Interviewer: How does a small protein grip a site made mostly of loops, where acidic side chains lie among aromatic and aliphatic ones? That is the problem posed by our target, a bacterial IS1096 element passenger TnpR family protein.

The target sequence is: MIWTFKIKLAFTPFTEQSWAAEIEIDSSATLEELHLAIQDAVEFENDHLYEFYISKTESSYHPSAIRFDDEEEGFYSSVTLENVYPLETGKSLYYLFDYGDNWLFKITKSRKKPHGPQQGISYPHRISEIGERPVQYPDFDE

The starting minibinder, of 81 residues, is: MPRFRVYLIRKKELELILNRFSVPLNLAYDKEEGILYVIYEEDGKIKVEEKRKSFKEAKRIVKRGGELEVGGRKFDLRRYR

Predicted structure:
């Protein structure tokens, strides 16, 4: 089934910025495929390590936070969206990209009805965007 | 401004990091070669050191914040976060 997710920029180390997108993705997709979908939606270069965690807050240090044992190569290819959802009430999925820059995105499963794949559509794909897309490597002008 | 960056690359892409050298420490992991490149500036020169690391070792260092010894210096990634 095709599920809809809201991807919201939650933290950037450079400039406060408001950005969000909706993506459609197959519910059998892996967290690695979700990572790639987010990279495509935000138009980043997919050139850094990343992780996911489940939490009530943006902090992965919250006592209720769930972190994945993701030190093994390929771990996120073994976890599907159907394995992750539904989440416990009040928790969201978070995506941290680049351990140096700490780009943080909040992922919320939409209440939109799941549907079958639409003819002529490649999944995953971005269906909406709000706000200005962040620049991964900003030029700060000396 | 970030204090370090951690890349996932192939060896051929190392030059791209040098062109983006704007932070004191850049780490670049090549999972096909099993090499962690440590890239830093010393006395006006960009230095590159190679450390053989598995993906697990490299991810653990950057995720948990470990020490790296580079050119006789110790870098504590926890202090760079």
């Amino acid at each position: 089934m095709i599920w809809t997710f809201k991807i919201k920029l939650a933290f950037t180390p450079f400039t406060e910025q408001s950005w969000a997108a909706e993506i459609e993705i197959d519910s059998s997709a892996t967290l690695e495929e979700l990572h790639l979908a987010i990279q495509d939606a935000v138009e980043f270069e997919n050139d850094h390590l990343y992780e996911f965690y489940i939490s009530k807050t943006e902090s992965s240090y919250h006592p209720s936070a769930i972190r994945f044992d993701d030190e093994e190569e390929g771990f996120y290819s073994s976890v599907t969206l159907e394995n992750v959802y539904p989440l416990e009430t009040g928790k969201s999925l978070y995506y941290l990209f680049d351990y140096g820059d700490n780009w943080l995105f909040k992922i919320t499963k939409s209440r939109k009805k799941p549907h079958g794949p639409q003819q002529g559509i490649s999944y995953p794909h971005r269906i909406s965007e709000i706000g200005e897309r962040p620049v991964q490597y900003p030029d700060f002008d000396e | 401004m970030p204090r370090f960056r951690v890349y996932l690359i192939r060896k051929k892409e190392l030059e791209l990091i040098l062109n983006r050298f704007s932070v004191p420490l850049n780490l670049a992991y090549d999972k096909e070669e099993g090499i962690l490149y440590v890239i830093y500036e010393e006395d006006g020169k960009i230095k590159v050191e190679e450390k053989r690391k598995s993906f697990k070792e490299a991810k653990r260092i950057v995720k948990r914040g470990g020490e790296l010894e580079v050119g006789g210096r110790k870098f504590d990634l926890r202090r760079y976060r």

Designer: A partner has to bury nonpolar surface without leaving carboxylates stranded away from water. Every structure and effect here is predicted, and no binding measurements are involved. The residues we mutate belong to the binder, and those they touch belong to the target.

Interviewer: Take F4E+F55L. F4, in the first strand, rests on Y99 and G100, while F55, in the second helix, lies against L49, E71, E72 and E73. Does this reduce predicted binding?

Designer: Yes, sharply, and no reliable complex emerges. Two aromatic rings go at once, and glutamate is probably a poor substitute against a tyrosine.

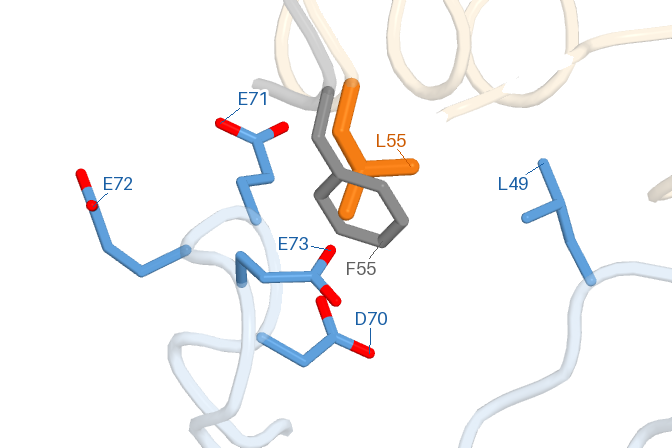
F55L is shown near target L49 and D70 to E73, with the old side chain gray, the new one orange and target residues blue. Dashes in these pictures mark polar contacts in a single prediction; the discussion ignores those that don't recur across predictions.

Interviewer: Y7 leans on H48, K31 forms a salt bridge with E73, and R81 only grazes Y99. What happens if we go with Y7K+K31F+R81F?

Designer: Predicted binding gets weaker, and the binder's placement becomes uncertain. Losing either the ring against H48 or the charge facing E73 could explain it.

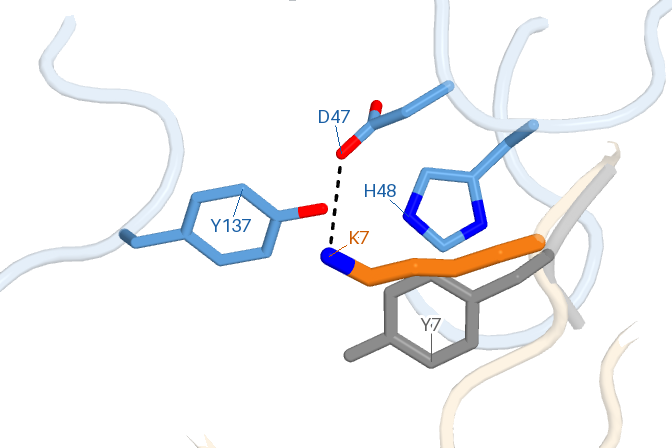
Y7K is shown with target D47, H48 and Y137.

Interviewer: How would you describe the impact of P2A+Y7A+R60P? P2 touches F14 and D101, Y7 touches H48, and R60 pairs with E71.

Designer: Strongly negative, most likely, with no dependable pose. The alanines offer less surface, and proline probably disrupts the second helix as well as removing a salt bridge.

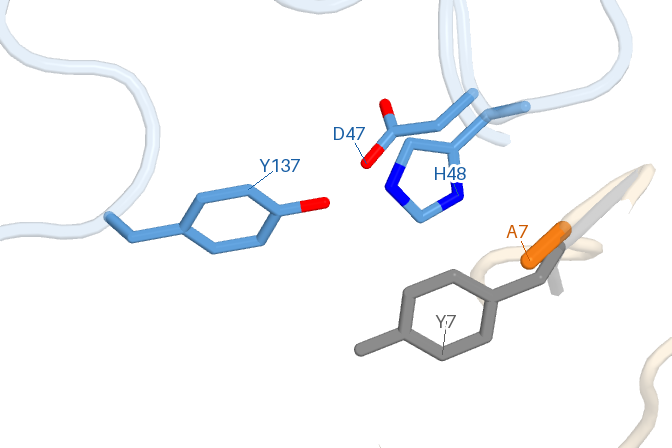
Y7A is overlaid on the earlier pose beside target D47, H48 and Y137.

Interviewer: R20, in the first helix, bridges to E45 and D47 and rests on Y137. F55 covers L49. Is R20N+F55R predicted to bind more strongly?

Designer: No, it appears far weaker, without a settled pose. Asparagine cannot replace those salt bridges, and arginine at 55, despite the nearby acids, may cover L49 poorly.

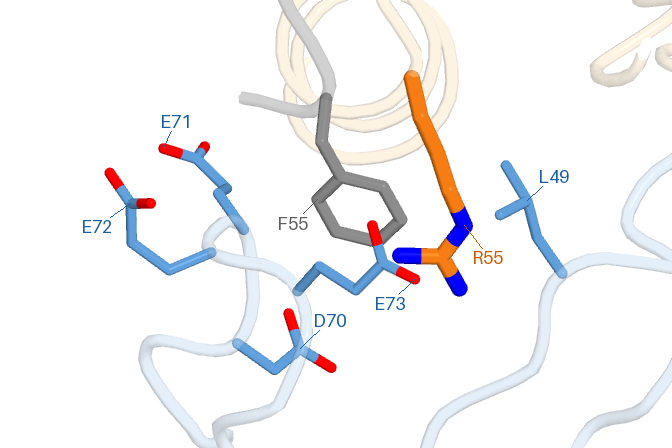
F55R is shown with target L49 and D70 to E73.

Interviewer: L8 makes a backbone hydrogen bond with D47 and touches H48 and L49. V62 sits against Y99. After L8H+V62Y, how well does this binder bind?

Designer: Probably less well than before. H8 keeps the same contacts, and Y62 reaches L49 as well as Y99, so the contacts alone don't explain it. A polar ring beside L49, or crowding at 62, may be the cost.

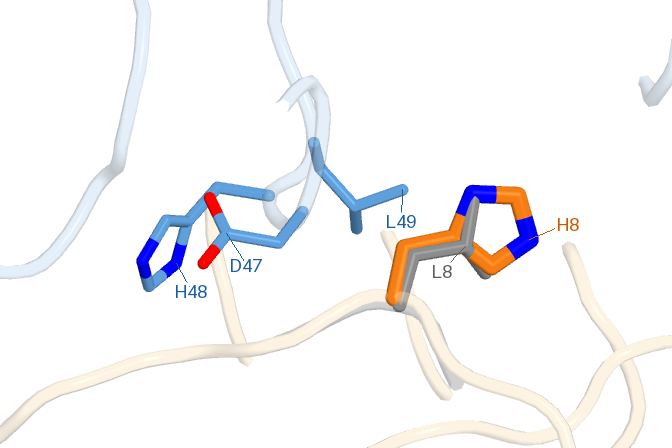
L8H is shown with target D47, H48 and L49.

Interviewer: K59 and K63 both pair with D70 and lie against Y99, and they hydrogen-bond to the backbones of Y50 and F68, respectively. K59 also touches E71, while K63 sits near the like-charged R67. Would K59G+K63G be preferred over the running best?

Designer: No, the running best is predicted to bind far better, and the variant has no credible pose. Lysine offers both a hydrocarbon stem and a charged tip. Glycine has neither, and may also loosen the helix.

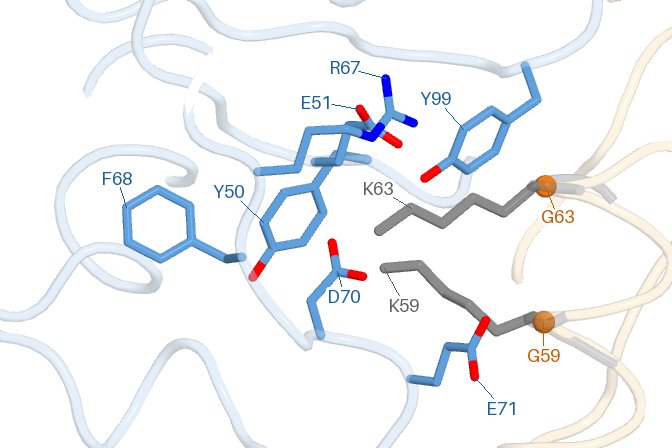
K59G and K63G are overlaid on the earlier pose near target Y50, F68, D70 and Y99.

Interviewer: Does F4A+R60N reduce binding? F4 contacts Y99 and G100, and R60 contacts E71.

Designer: Yes, in the prediction it does, and the docking is uncertain. Alanine probably leaves Y99 less covered, and asparagine gives up a charge pair.

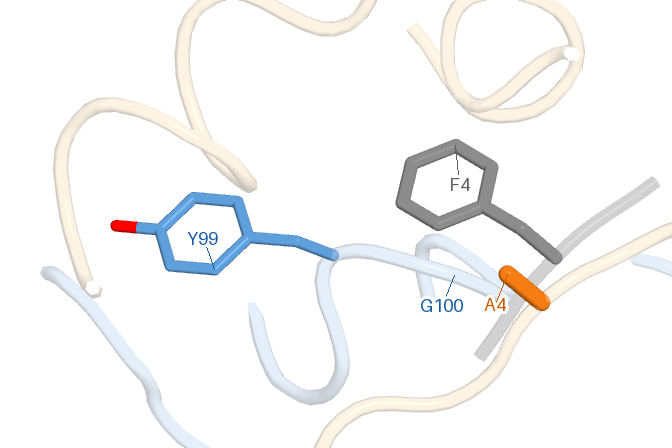
F4A is shown with target Y99 and G100.

Interviewer: K59 pairs with D70, while R60 and R64 both pair with E71. What happens with K59N+R60K+R64H?

Designer: Predicted binding gets much weaker, with no clear pose. K60 keeps its charge, but the helix becomes less positive overall, and N59 is probably too short to do the lysine's work.

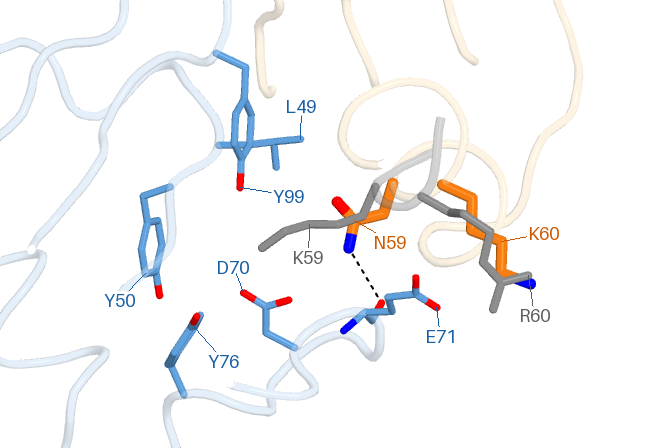
K59N and R60K are shown near target Y50, D70, E71 and Y99.

Interviewer: F4 and K59 both touch Y99, and K59 also engages Y50 and D70. What is the impact of F4E+K59Y?

Designer: Very negative, most likely, and no convincing complex forms. Tyrosine cannot balance the charge of D70, though F4E also appeared in an earlier, much weaker design and could be responsible.

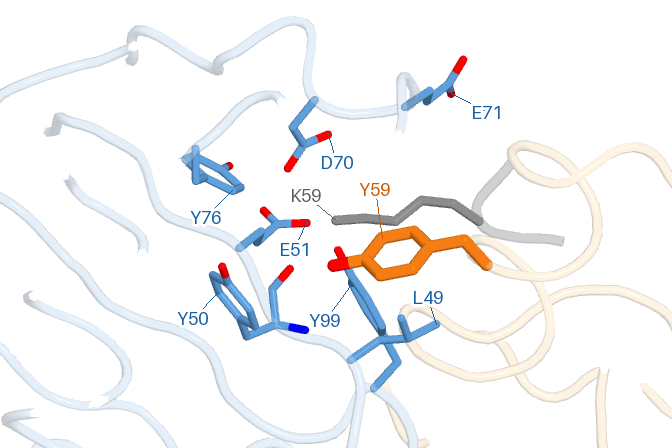
K59Y is overlaid on the earlier pose near target Y50, D70, E71 and Y99.

Interviewer: M1, at the chain's tip, touches F140, and R64 pairs with E71. Is M1W+R64H predicted to bind more strongly?

Designer: No, it appears comparable, so we keep the starting design. W1 contacts F14 as well as F140, H64 hydrogen-bonds to E71, and binder R81 settles against Y99. The salt bridge at 64 looks dispensable, which points toward positions 59 and 60 for the drop with K59N+R60K+R64H.

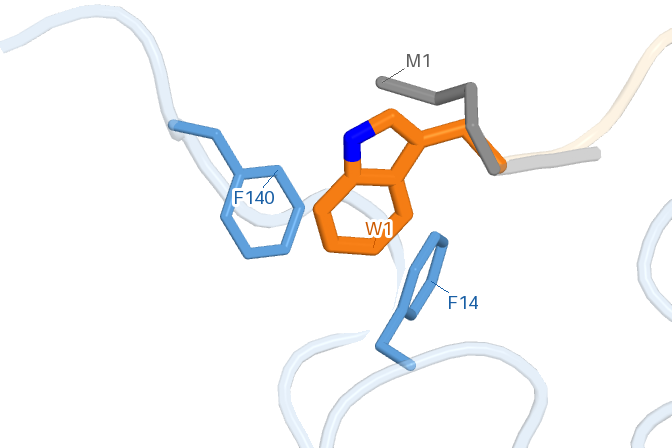
M1W is shown with target F14 and F140.

Interviewer: Y7 rests on H48, and F55 on L49 and the neighboring glutamates. How well does Y7M+F55L bind?

Designer: Probably much less well than before, with no trustworthy placement. Both replacements are hydrophobic, so the breadth of an aromatic ring may matter at one or both positions.

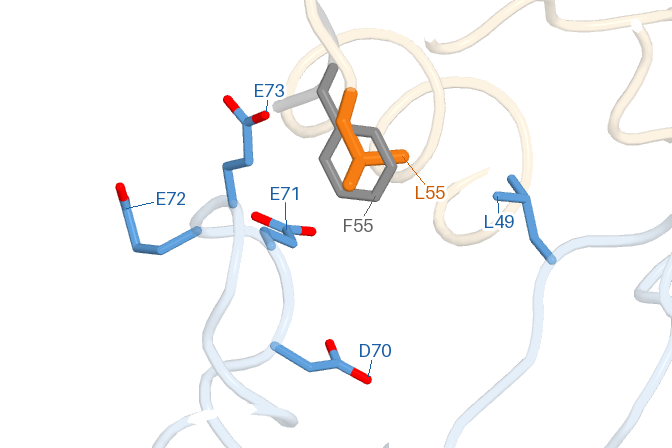
F55L is shown beside target L49 and D70 to E73.

Interviewer: L8 and F55 both touch L49. Would L8F+F55R be preferred over the running best?

Designer: No, the running best is expected to bind far better, and this variant's position is unresolved. Disturbing two neighbors of L49 may spoil a shared hydrophobic patch.

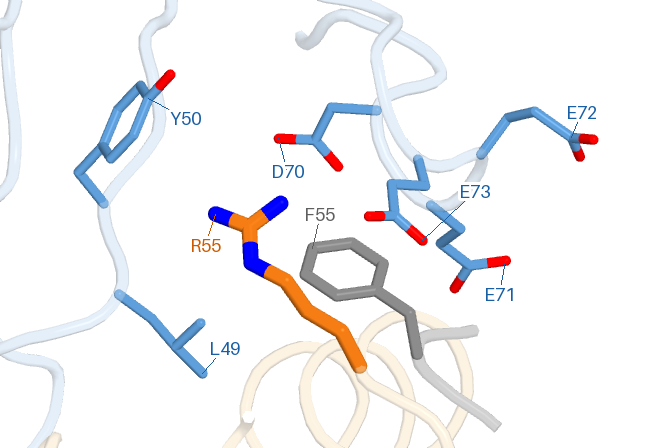
F55R is shown with target L49, Y50 and D70 to E73.

Interviewer: In the second helix, A58 has no steady target contact, and R64 pairs with E71. Does A58L+R64Y reduce binding?

Designer: No, it increases predicted binding, and this becomes the running best. L58 reaches L49, while Y64 only brushes R67 and E71. On the binder's strand, R5 gains packing on D101 and Y7 on Y137, though K56 loses some against E72. Fuller burial of L49 is a plausible reason, but neither mutation appears alone.

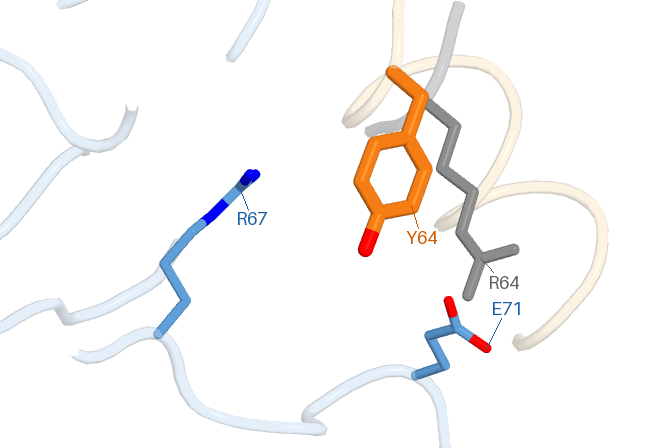
R64Y is shown with target R67 and E71.

Interviewer: On that new background, R5 pairs with D101 and touches Y137, L8 lies against H48 and L49, and K63 pairs with D70. What happens with R5L+L8F+K63F?

Designer: Predicted binding gets far weaker, and the pose is unreliable. Two aspartates lose their charged partners, which extra hydrophobic bulk probably cannot make up for.

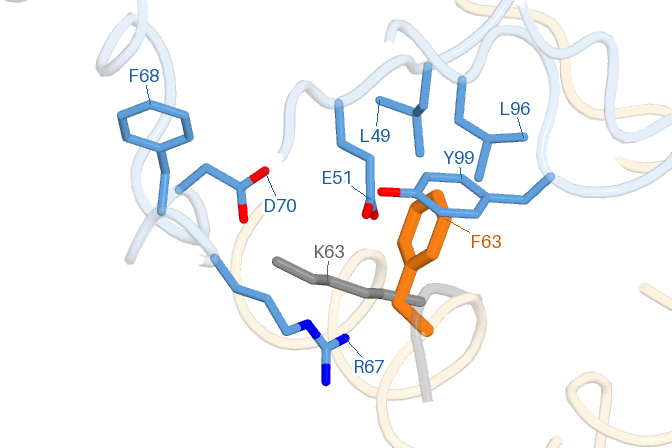
K63F is overlaid on the earlier pose near target R67, F68, D70 and Y99.

Interviewer: R20 now pairs with E45 and touches Y137, K56 pairs with E72, and K63 with D70. How would you describe the impact of R20K+K56H+K63E?

Designer: Heavily negative, most likely, with no secure pose. Glutamate at 63 might suit R67, but it would face the like-charged D70. Histidine at 56 probably loses a salt bridge too.

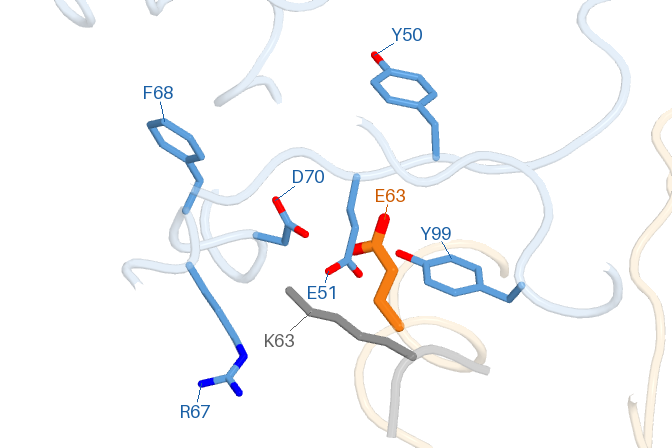
K63E is shown near target R67, F68, D70 and Y99.

Interviewer: Binder L18, in the first helix, and binder G71, in a loop, make no lasting target contact. Is L18E+G71A predicted to bind more strongly?

Designer: Yes, it appears to, and both mutations join the running best. Neither new residue makes steady contact, so the interface doesn't explain the gain. An effect on the binder's own fold is possible.

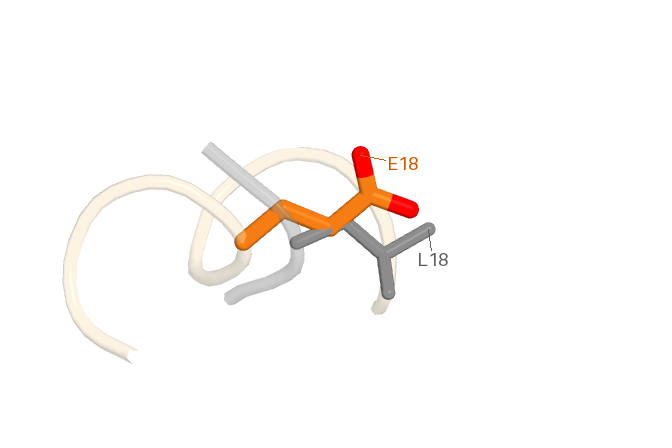
L18E is shown, with no target residue close enough to draw.

Interviewer: K12 in the first helix, R52 in the fourth strand and K53 in the following loop also lack steady contacts. After K12R+R52P+K53M, how well does it bind?

Designer: Probably better than before, so all three carry forward. They still make no steady contact, but binder R20 regains its salt bridge with D47. Subtle repositioning might be involved, though the cause is unclear.

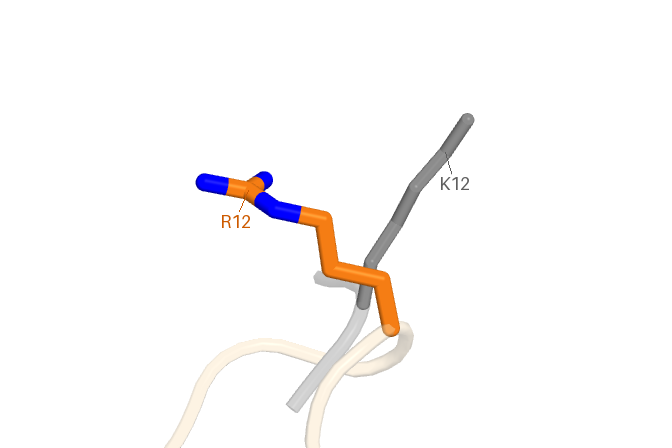
K12R is shown, with no target residue near enough to include.

Interviewer: L8 touches H48 and L49, K31 pairs with E73, and K59 engages D70 and the Y50 backbone. Would L8F+K31I+K59L be preferred over the running best?

Designer: No, the running best is predicted to bind much better, and the variant has no well-defined pose. Isoleucine and leucine cannot supply the lysines' polar bonds, and phenylalanine may crowd position 8.

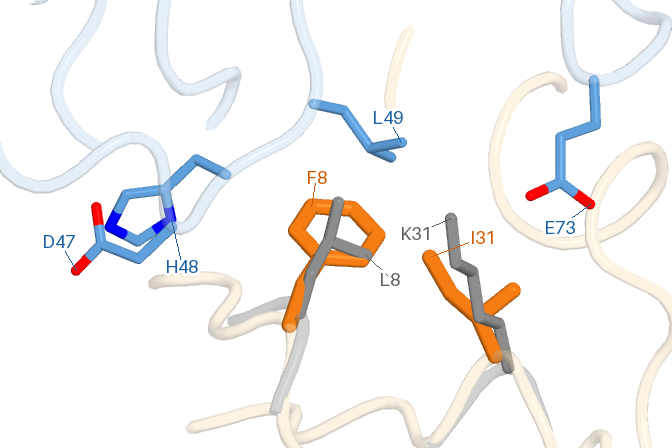
L8F and K31I are overlaid on the earlier pose with target D47, H48, L49 and E73.

Interviewer: R5 pairs with D101 and rests on Y137, and K31 pairs with E73. Does R5S+K31R reduce binding?

Designer: Yes, the predicted loss is large. R31 keeps the salt bridge with E73, whereas S5 merely skims H48. Losing the arginine's charge and reach at position 5 is the likelier cause.

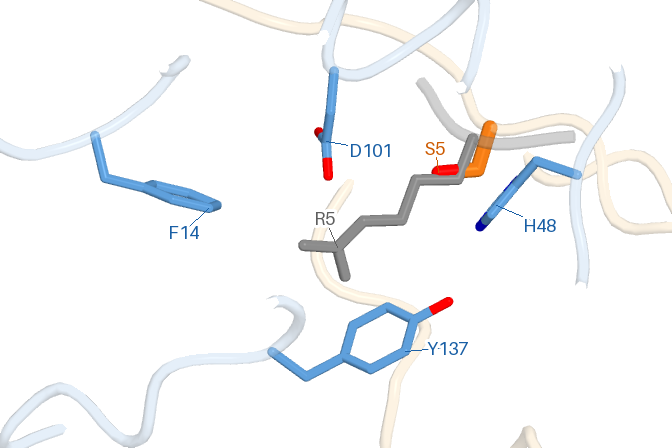
R5S is shown with target F14, H48, D101 and Y137.

Interviewer: Which design is best overall?

Designer: The one carrying K12R+L18E+R52P+K53M+A58L+R64Y+G71A. It is predicted to bind far better than the start, and its modelled interface is well defined.

Its sequence is: MPRFRVYLIRKRELELIENRFSVPLNLAYDKEEGILYVIYEEDGKIKVEEKPMSFKELKRIVKYGGELEVAGRKFDLRRYR

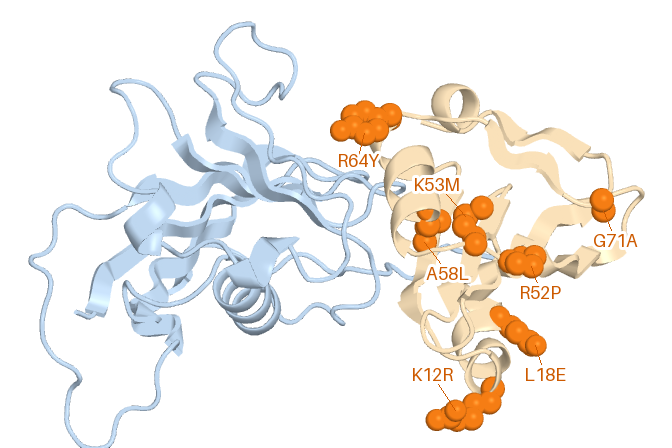
The final complex is shown with the target pale blue, the binder pale orange and the changed side chains as orange spheres.

Interviewer: So what does this target want from a binder?

Designer: The predictions favor a first strand whose backbone hydrogen-bonds to the target, through V6 to H48 and L8 to D47. They favor aromatic F4 against Y99 and Y7 against H48 and Y137, with L8, F55 and L58 gathered around L49 and a compact V62 on Y99.

Around that packing, they favor long, positive side chains: R5 for D101, R20 for E45 and D47, K31 for E73, K56 for E72 and R60 for E71. K59 and K63 serve D70 while also bonding to target backbone and covering Y99. Positions 1 and 64 look more tolerant, and changes away from the interface can help.

Since the mutations always come in groups, each position's role is an inference. Still, the predictions argue against replacing those aromatic rings, putting a ring at position 8, breaking the second helix, or leaving the target's acids facing neutral or negative side chains where they now meet positive ones.